# Reshaping a nanobody against a DUF1877 family protein

The target, a DUF1877 family protein from Gammaproteobacteria: MSIRVMELVALAEEELESLIEDDSLNFDDFLEDEDDSYQVNSLEGAWGVIWFILTDSAFDRDELYAPSVKVYDEEGEYEISTSFLSEAELVENDDSGWSECYYLSAGEVLQISRALNAFSLEDFAKRFSSTIFKKAASTGEIFGDSSWSKEENYTVLIDSYYKPFVEFFSNAATQGEAIIYAIG

The starting binder, a nanobody: EVQLQASGGGFVQPGGSLRLSCAASGYSVSSNSMGWFRQAPGKEREFVSAIFRYGSGNTYYADSVKGRFTISRDNSKNTVYLQMNSLRAEDTATYYCAPLEALLKGGGGSLYDYWGQGTQVTVSS

The site spans a target strand around Ser42 and Glu44, a helical stretch from Ser147 to Glu167, and nearby Glu7, Leu31 and Asp36. The nanobody meets it with its three CDR loops and some framework. Residues are numbered sequentially, not by an antibody scheme.

All structures and binding effects here are computed, not measured. Each round changes the parent sequence, meaning the best binder so far.

## Round 1: p.Lys105Phe and p.Ser110Asp

In CDR3, Lys105 lies against target Glu152 and hydrogen-bonds through its backbone to Asn153; Ser110 has no steady partner. Is this variant predicted to bind more strongly than the parent sequence?

No, far more weakly, with no reliable pose. Removing a positive charge and adding a negative one may suit this acidic target poorly.

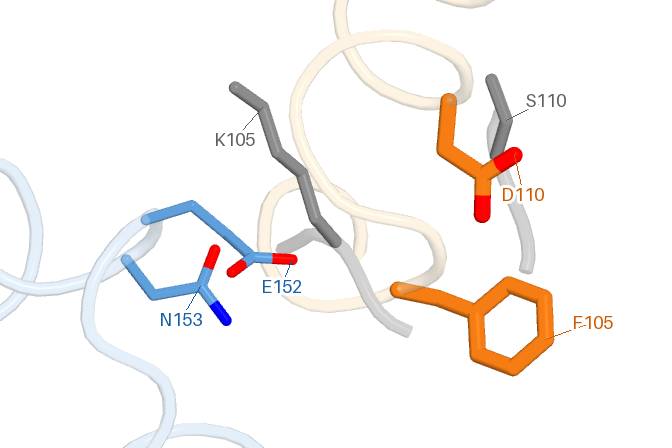
p.Lys105Phe and p.Ser110Asp with Glu152 and Asn153; close-ups show old side chains gray, new ones orange and target residues blue. Only one of the repeated predictions is pictured each time, with dashes for its possible hydrogen bonds; the text counts only contacts that most of the models share.

## Round 2: p.Phe52Val and p.Ser56Gly

In CDR2, Phe52 rests on target Ser42, Glu44 and Tyr161, while Ser56 hydrogen-bonds to Asp36. True or false: these substitutions weaken predicted binding?

True, severely; the model cannot place the binder confidently. Valine may underfill the ring's space, though the two substitutions cannot be separated here.

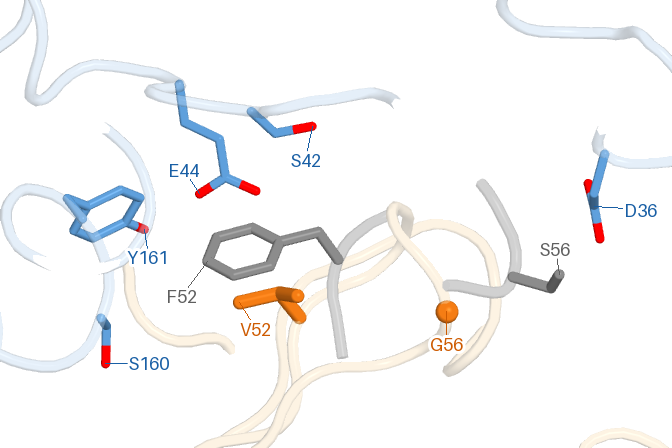
p.Phe52Val and p.Ser56Gly with target Asp36, Ser42, Glu44 and Tyr161.

## Round 3: p.Phe52Arg and p.Asn58His

Phe52 is replaced again, along with CDR2's Asn58, which touches target Val40 and hydrogen-bonds to Ser42. Is a colleague right to expect poorer binding?

Yes, much poorer, and no dependable complex emerges. Disturbing two contacts with the same strand may be too much.

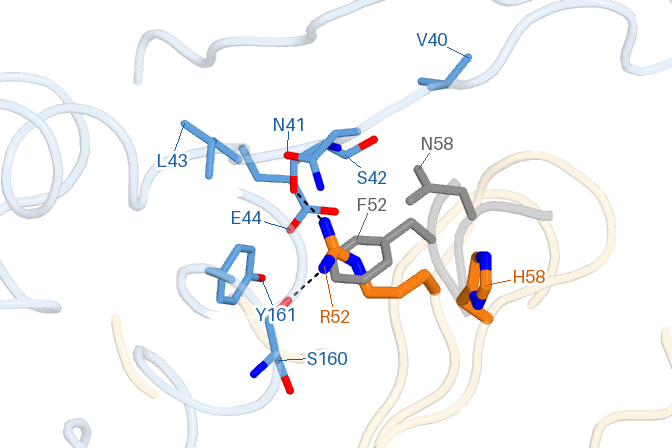
p.Phe52Arg and p.Asn58His with target Val40, Ser42, Glu44 and Tyr161.

## Round 4: p.Phe52Val and p.Gly55Ser

Valine at 52 now accompanies a substitution at CDR2's Gly55, which only grazes target Asp36 and Val40. Is this a stronger binder in the model?

No, a far weaker one, with an uncertain pose. Either lost packing or an altered loop could be responsible.

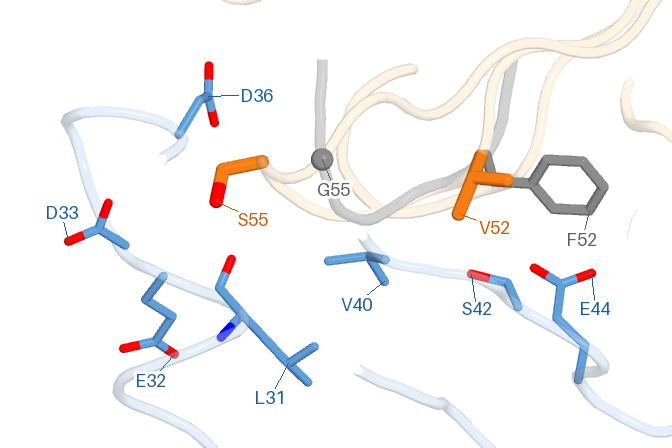
p.Phe52Val and p.Gly55Ser laid onto the parent's pose, with target Asp36, Val40, Ser42 and Glu44.

## Round 5: p.Ser56Gly and p.Leu104Ala

Ser56 bonds to target Asp36, and CDR3's Leu104 sits against Ser147, Trp148 and Asn153. True or false: trimming both lowers predicted affinity?

False; it rises, and this becomes the parent sequence. Gly56 reaches Asp36 through its backbone, while Ala104 keeps Trp148 and makes a backbone hydrogen bond to Ser147. Framework Phe37 and Phe47 gain target Val156 and Ser160 respectively, though Asn58 loosens from Val40. Smaller side chains may let the loops settle closer, but neither substitution can claim the credit alone.

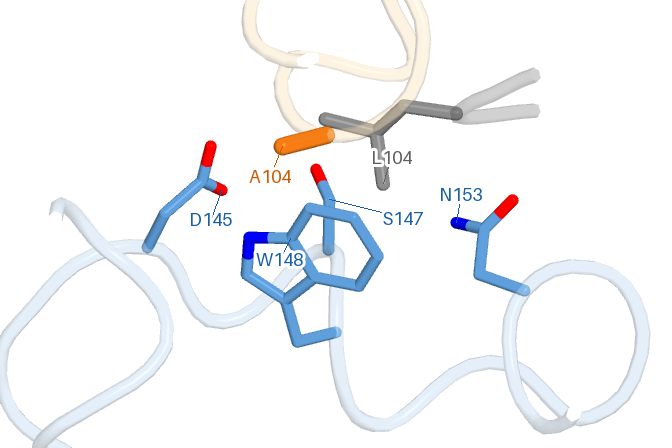
p.Leu104Ala with target Asp145, Ser147, Trp148 and Asn153.

## Round 6: p.Ala104Leu and p.Lys105Phe

Ala104 holds target Ser147 and Trp148; Lys105 now just brushes Asp145 and Ser147. My colleague predicts weaker binding with these substitutions. Would you agree?

You should: predicted binding falls. Neither new residue finds a steady partner, suggesting that this bulky pair displaces the loop tip.

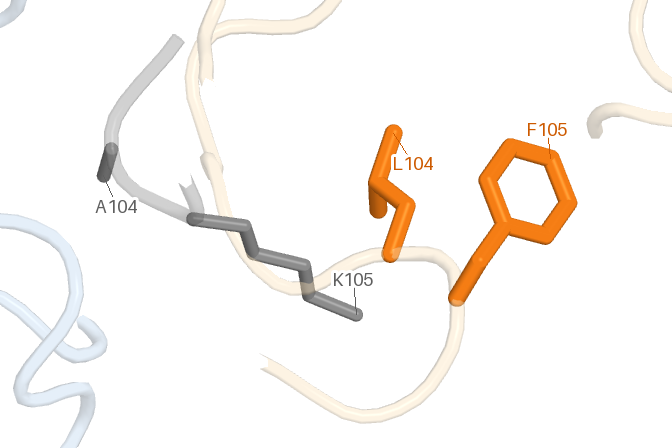
p.Ala104Leu and p.Lys105Phe, the old binder laid onto the new pose, with no target residue near enough to draw.

## Round 7: p.Ala50Gln

Ala50, in CDR2, scarcely reaches target Ser160. Does glutamine strengthen predicted binding?

No, it is equivalent, and the parent sequence stays. Gln50 packs against Ser160 and hydrogen-bonds to its side chain and backbone, and Asn58 regains Val40. However, Phe37 and Phe47 lose their recent contacts, so gains and losses may cancel.

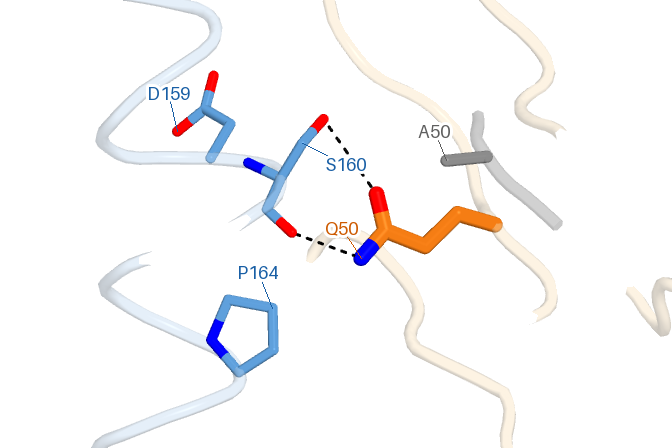
p.Ala50Gln with target Asp159, Ser160 and Pro164.

## Round 8: p.Gly55Ala

Gly55 makes only glancing contact with target Leu31, Asp36 and Val40. True or false: one added methyl group reduces modelled binding?

True, drastically, leaving no trustworthy pose. The loop may need a backbone shape that glycine adopts easily, or lack room for a side chain.

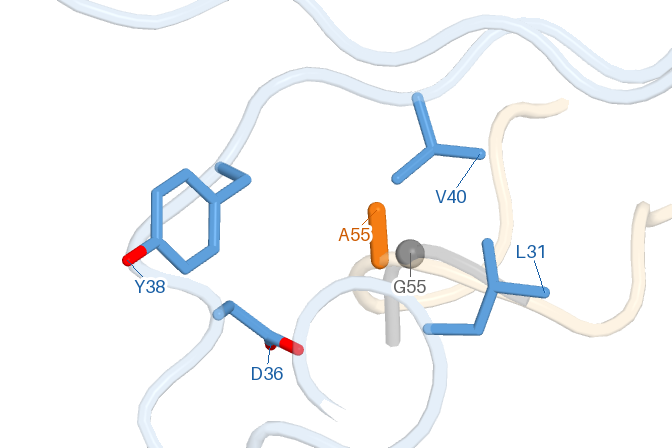
p.Gly55Ala with target Leu31, Asp36, Tyr38 and Val40.

## Round 9: p.Ser33Asn and p.Tyr54Arg

CDR1's Ser33 hydrogen-bonds to target Glu44, and CDR2's Tyr54 leans on Glu7 and Leu31. Is my colleague right that predicted binding suffers?

Yes, greatly, and the binder's placement becomes unreliable. The variant risks both a short polar link and aromatic packing; either could matter.

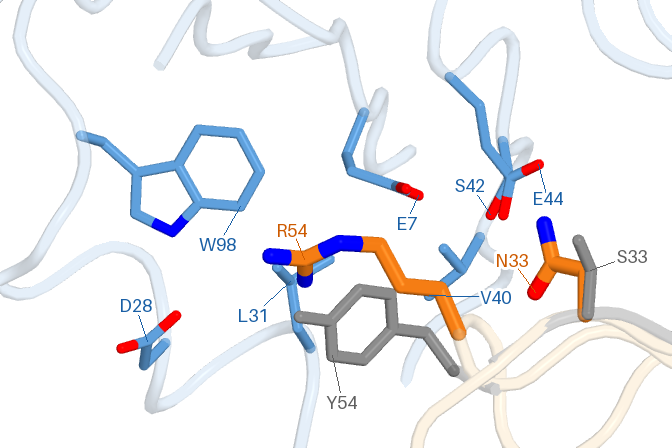
p.Ser33Asn and p.Tyr54Arg laid onto the parent's pose, with target Glu7, Leu31 and Glu44.

## Round 10: p.Tyr54Lys

Now Tyr54 alone changes, beside target Glu7 and Leu31. Is the lysine variant predicted to bind more tightly?

No, far less tightly, without a convincing pose. A charge complementary to Glu7 apparently cannot replace a broad ring against Leu31.

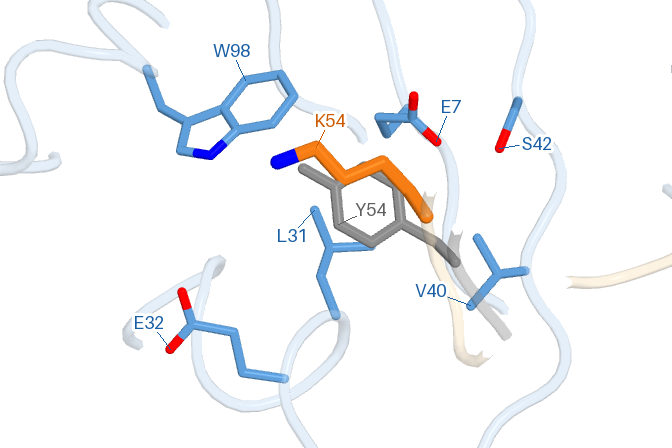
p.Tyr54Lys with target Glu7, Leu31 and Trp98.

## Round 11: p.Phe52Val and p.Leu111Val

Phe52 currently contacts target Ser42, Glu44, Ser160 and Tyr161; CDR3's Leu111 skims Asn153. True or false: the double valine variant is predicted to bind less well?

True, by a wide margin, with no settled pose. Val52 is common to three poor variants, which casts suspicion on it, although it never appears alone.

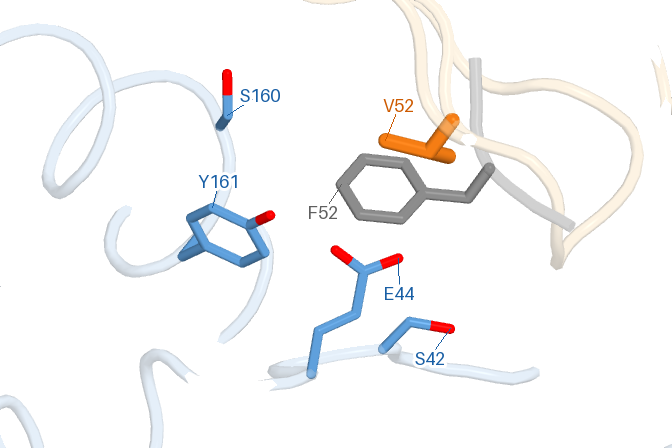
p.Phe52Val with target Ser42, Glu44, Ser160 and Tyr161.

## Round 12: p.Gly55Ser

Gly55, at the edge of target Leu31, Asp36 and Val40, now becomes serine on its own. A colleague expects weaker binding. What is your opinion?

The prediction agrees: far weaker, even though Ser55 hydrogen-bonds to Asp36. As with alanine, losing glycine's compactness or flexibility is the likely cost.

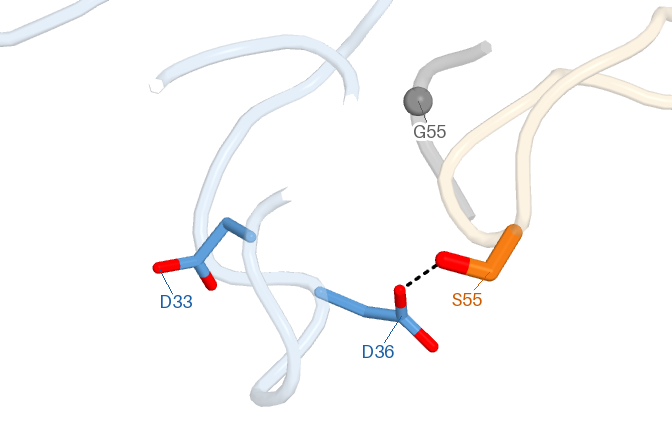
p.Gly55Ser with target Asp33 and Asp36, the old binder laid onto the new pose.

## Round 13: p.Ala50Thr and p.Phe52Ile

Ala50 grazes target Ser160, which Phe52 covers along with Ser42, Glu44 and Tyr161. Does this pair improve computed binding?

No, it is comparable, and is not kept. Ile52 makes only faint contacts and Gly56 loses Asp36, but Thr50 packs against and hydrogen-bonds to Ser160. Framework Phe47 shifts to target Thr155 and Val156, and Tyr60 gains Ser160. These contacts may compensate for the missing ring.

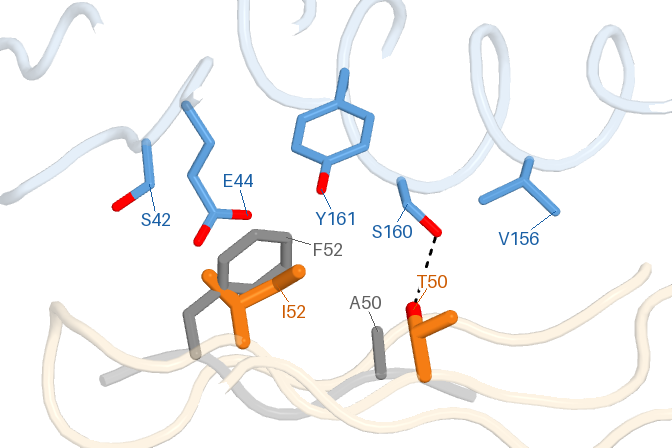
p.Ala50Thr and p.Phe52Ile with target Ser42, Glu44, Ser160 and Tyr161.

## Round 14: p.Leu111Phe

Leu111 hardly meets target Asn153. True or false: phenylalanine here weakens predicted binding?

False; it is about the same, and the parent sequence stands. Phe111 has no steady partner, and binder Phe37 loses Val156. Position 111 seems peripheral.

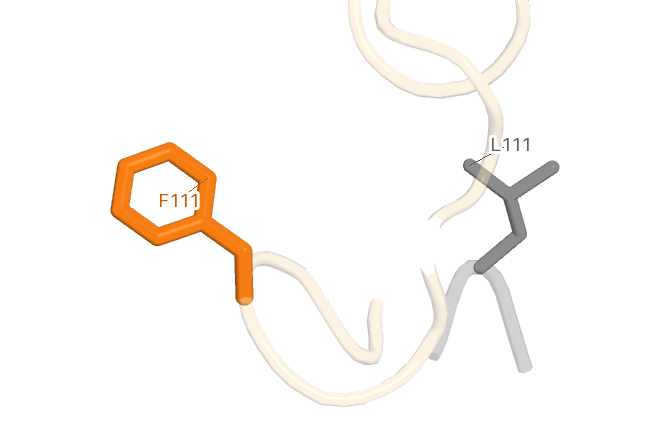
p.Leu111Phe, the old binder laid onto the new pose, with no target residue near enough to draw.

## Round 15: p.Asn58Ser

Asn58 lies lightly against target Val40 and Asn41. Is my colleague correct to predict poorer binding with serine?

Yes, far poorer. Ser58 hydrogen-bonds to the Val40 backbone, while binder Phe52 loses Glu44. CDR2 may shift, but these contacts hardly explain so large a drop.

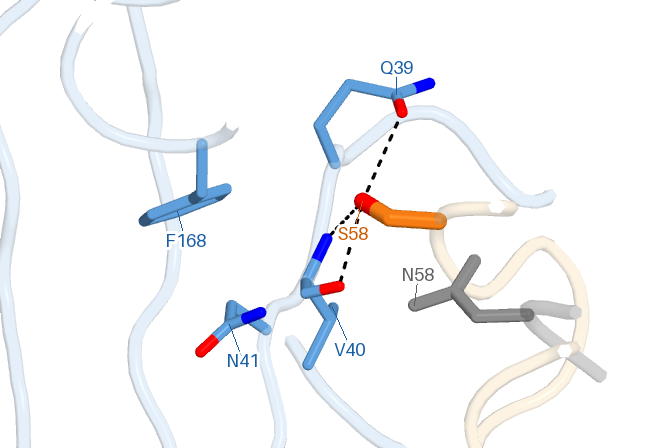
p.Asn58Ser with target Gln39, Val40, Asn41 and Phe168.

## Round 16: p.Leu100Phe

CDR3's Leu100 nestles against target Tyr161. Does an aromatic ring give stronger modelled binding?

No, much weaker, and no credible pose remains. The space probably fits leucine but not a larger, rigid ring.

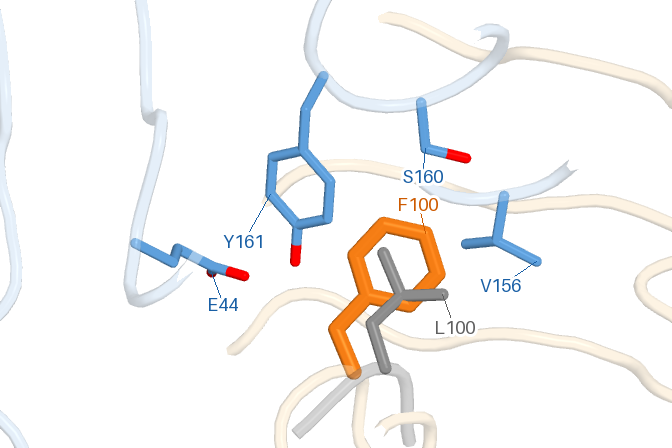
p.Leu100Phe with target Glu44, Val156, Ser160 and Tyr161.

## Round 17: p.Phe52Tyr

Phe52 spans target Ser42, Glu44, Ser160 and Tyr161. True or false: adding a hydroxyl lowers predicted affinity?

False; it improves, giving a new parent sequence. Tyr52 stays on Ser42 and hydrogen-bonds to the Ser160 backbone. Binder Asn58, Tyr60 and Leu100 gain packing on Val40, Lys163 and Ser160 respectively. The ring and hydroxyl plausibly tie the target's strand and helix to one residue.

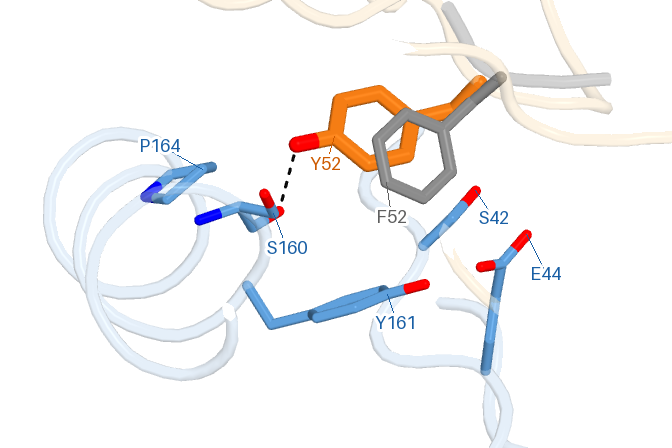
p.Phe52Tyr with target Ser42, Glu44, Ser160 and Tyr161.

## Round 18: p.Tyr54Glu and p.Gly108Arg

Tyr54 rests on target Glu7 and Leu31; CDR3's Gly108 has no steady partner. Is a colleague right to expect weaker binding?

Yes, the predicted loss is large. Glu54 touches only Glu7, a like charge, and Arg108 finds no lasting contact. Binder Arg53 and Tyr60 gain hydrogen bonds to Glu44 and Glu167 respectively, but contacts with target Asp36, Trp148 and Lys163 disappear. Given the lysine result, losing the ring is the likelier cause.

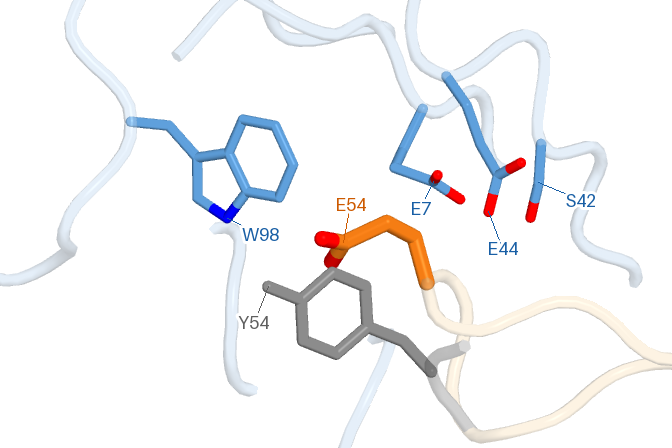
p.Tyr54Glu with target Glu7, Ser42, Glu44 and Trp98, the old binder laid onto the new pose.

## What this target wants

The best design comes from round 17 and carries p.Phe52Tyr, p.Ser56Gly and p.Leu104Ala. It has a confidently modelled interface and is predicted to bind far better than the starting nanobody.

Its sequence: EVQLQASGGGFVQPGGSLRLSCAASGYSVSSNSMGWFRQAPGKEREFVSAIYRYGGGNTYYADSVKGRFTISRDNSKNTVYLQMNSLRAEDTATYYCAPLEALAKGGGGSLYDYWGQGTQVTVSS

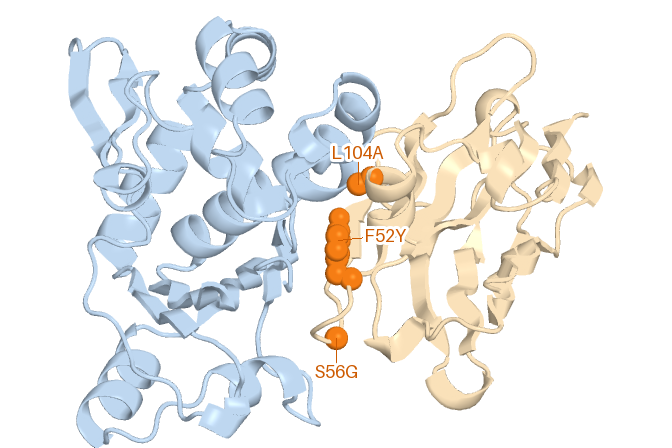
The final complex, target pale blue and binder pale orange, with side chains that differ from the start as orange spheres.

The predictions favor an interface centered on CDR2: tyrosine at 52 bridging target Ser42 and Ser160, tyrosine at 54 over Glu7 and Leu31, glycine at 55, and asparagine at 58 against Val40 and Ser42. In CDR3 they favor leucine at 100 against Ser160 and Tyr161. Gly56 and Ala104, favored as a pair, make backbone hydrogen bonds to Asp36 and Asn153 respectively, with Ala104 also touching Trp148.

Supporting contacts, never tested singly, come from binder Ser33 at Glu44, Leu103 at Val156, framework Phe47 and Tyr60 along the helix, and Lys66 in a salt bridge with Glu167.

The predictions argue against charge at 54, a side chain at 55, serine at 58, phenylalanine at 100 and, less certainly, valine at 52 or phenylalanine at 105. Positions 50 and 111 tolerate some change without benefit. Extra hydrogen bonds are not enough by themselves: they seem to help only when the surrounding fit is preserved.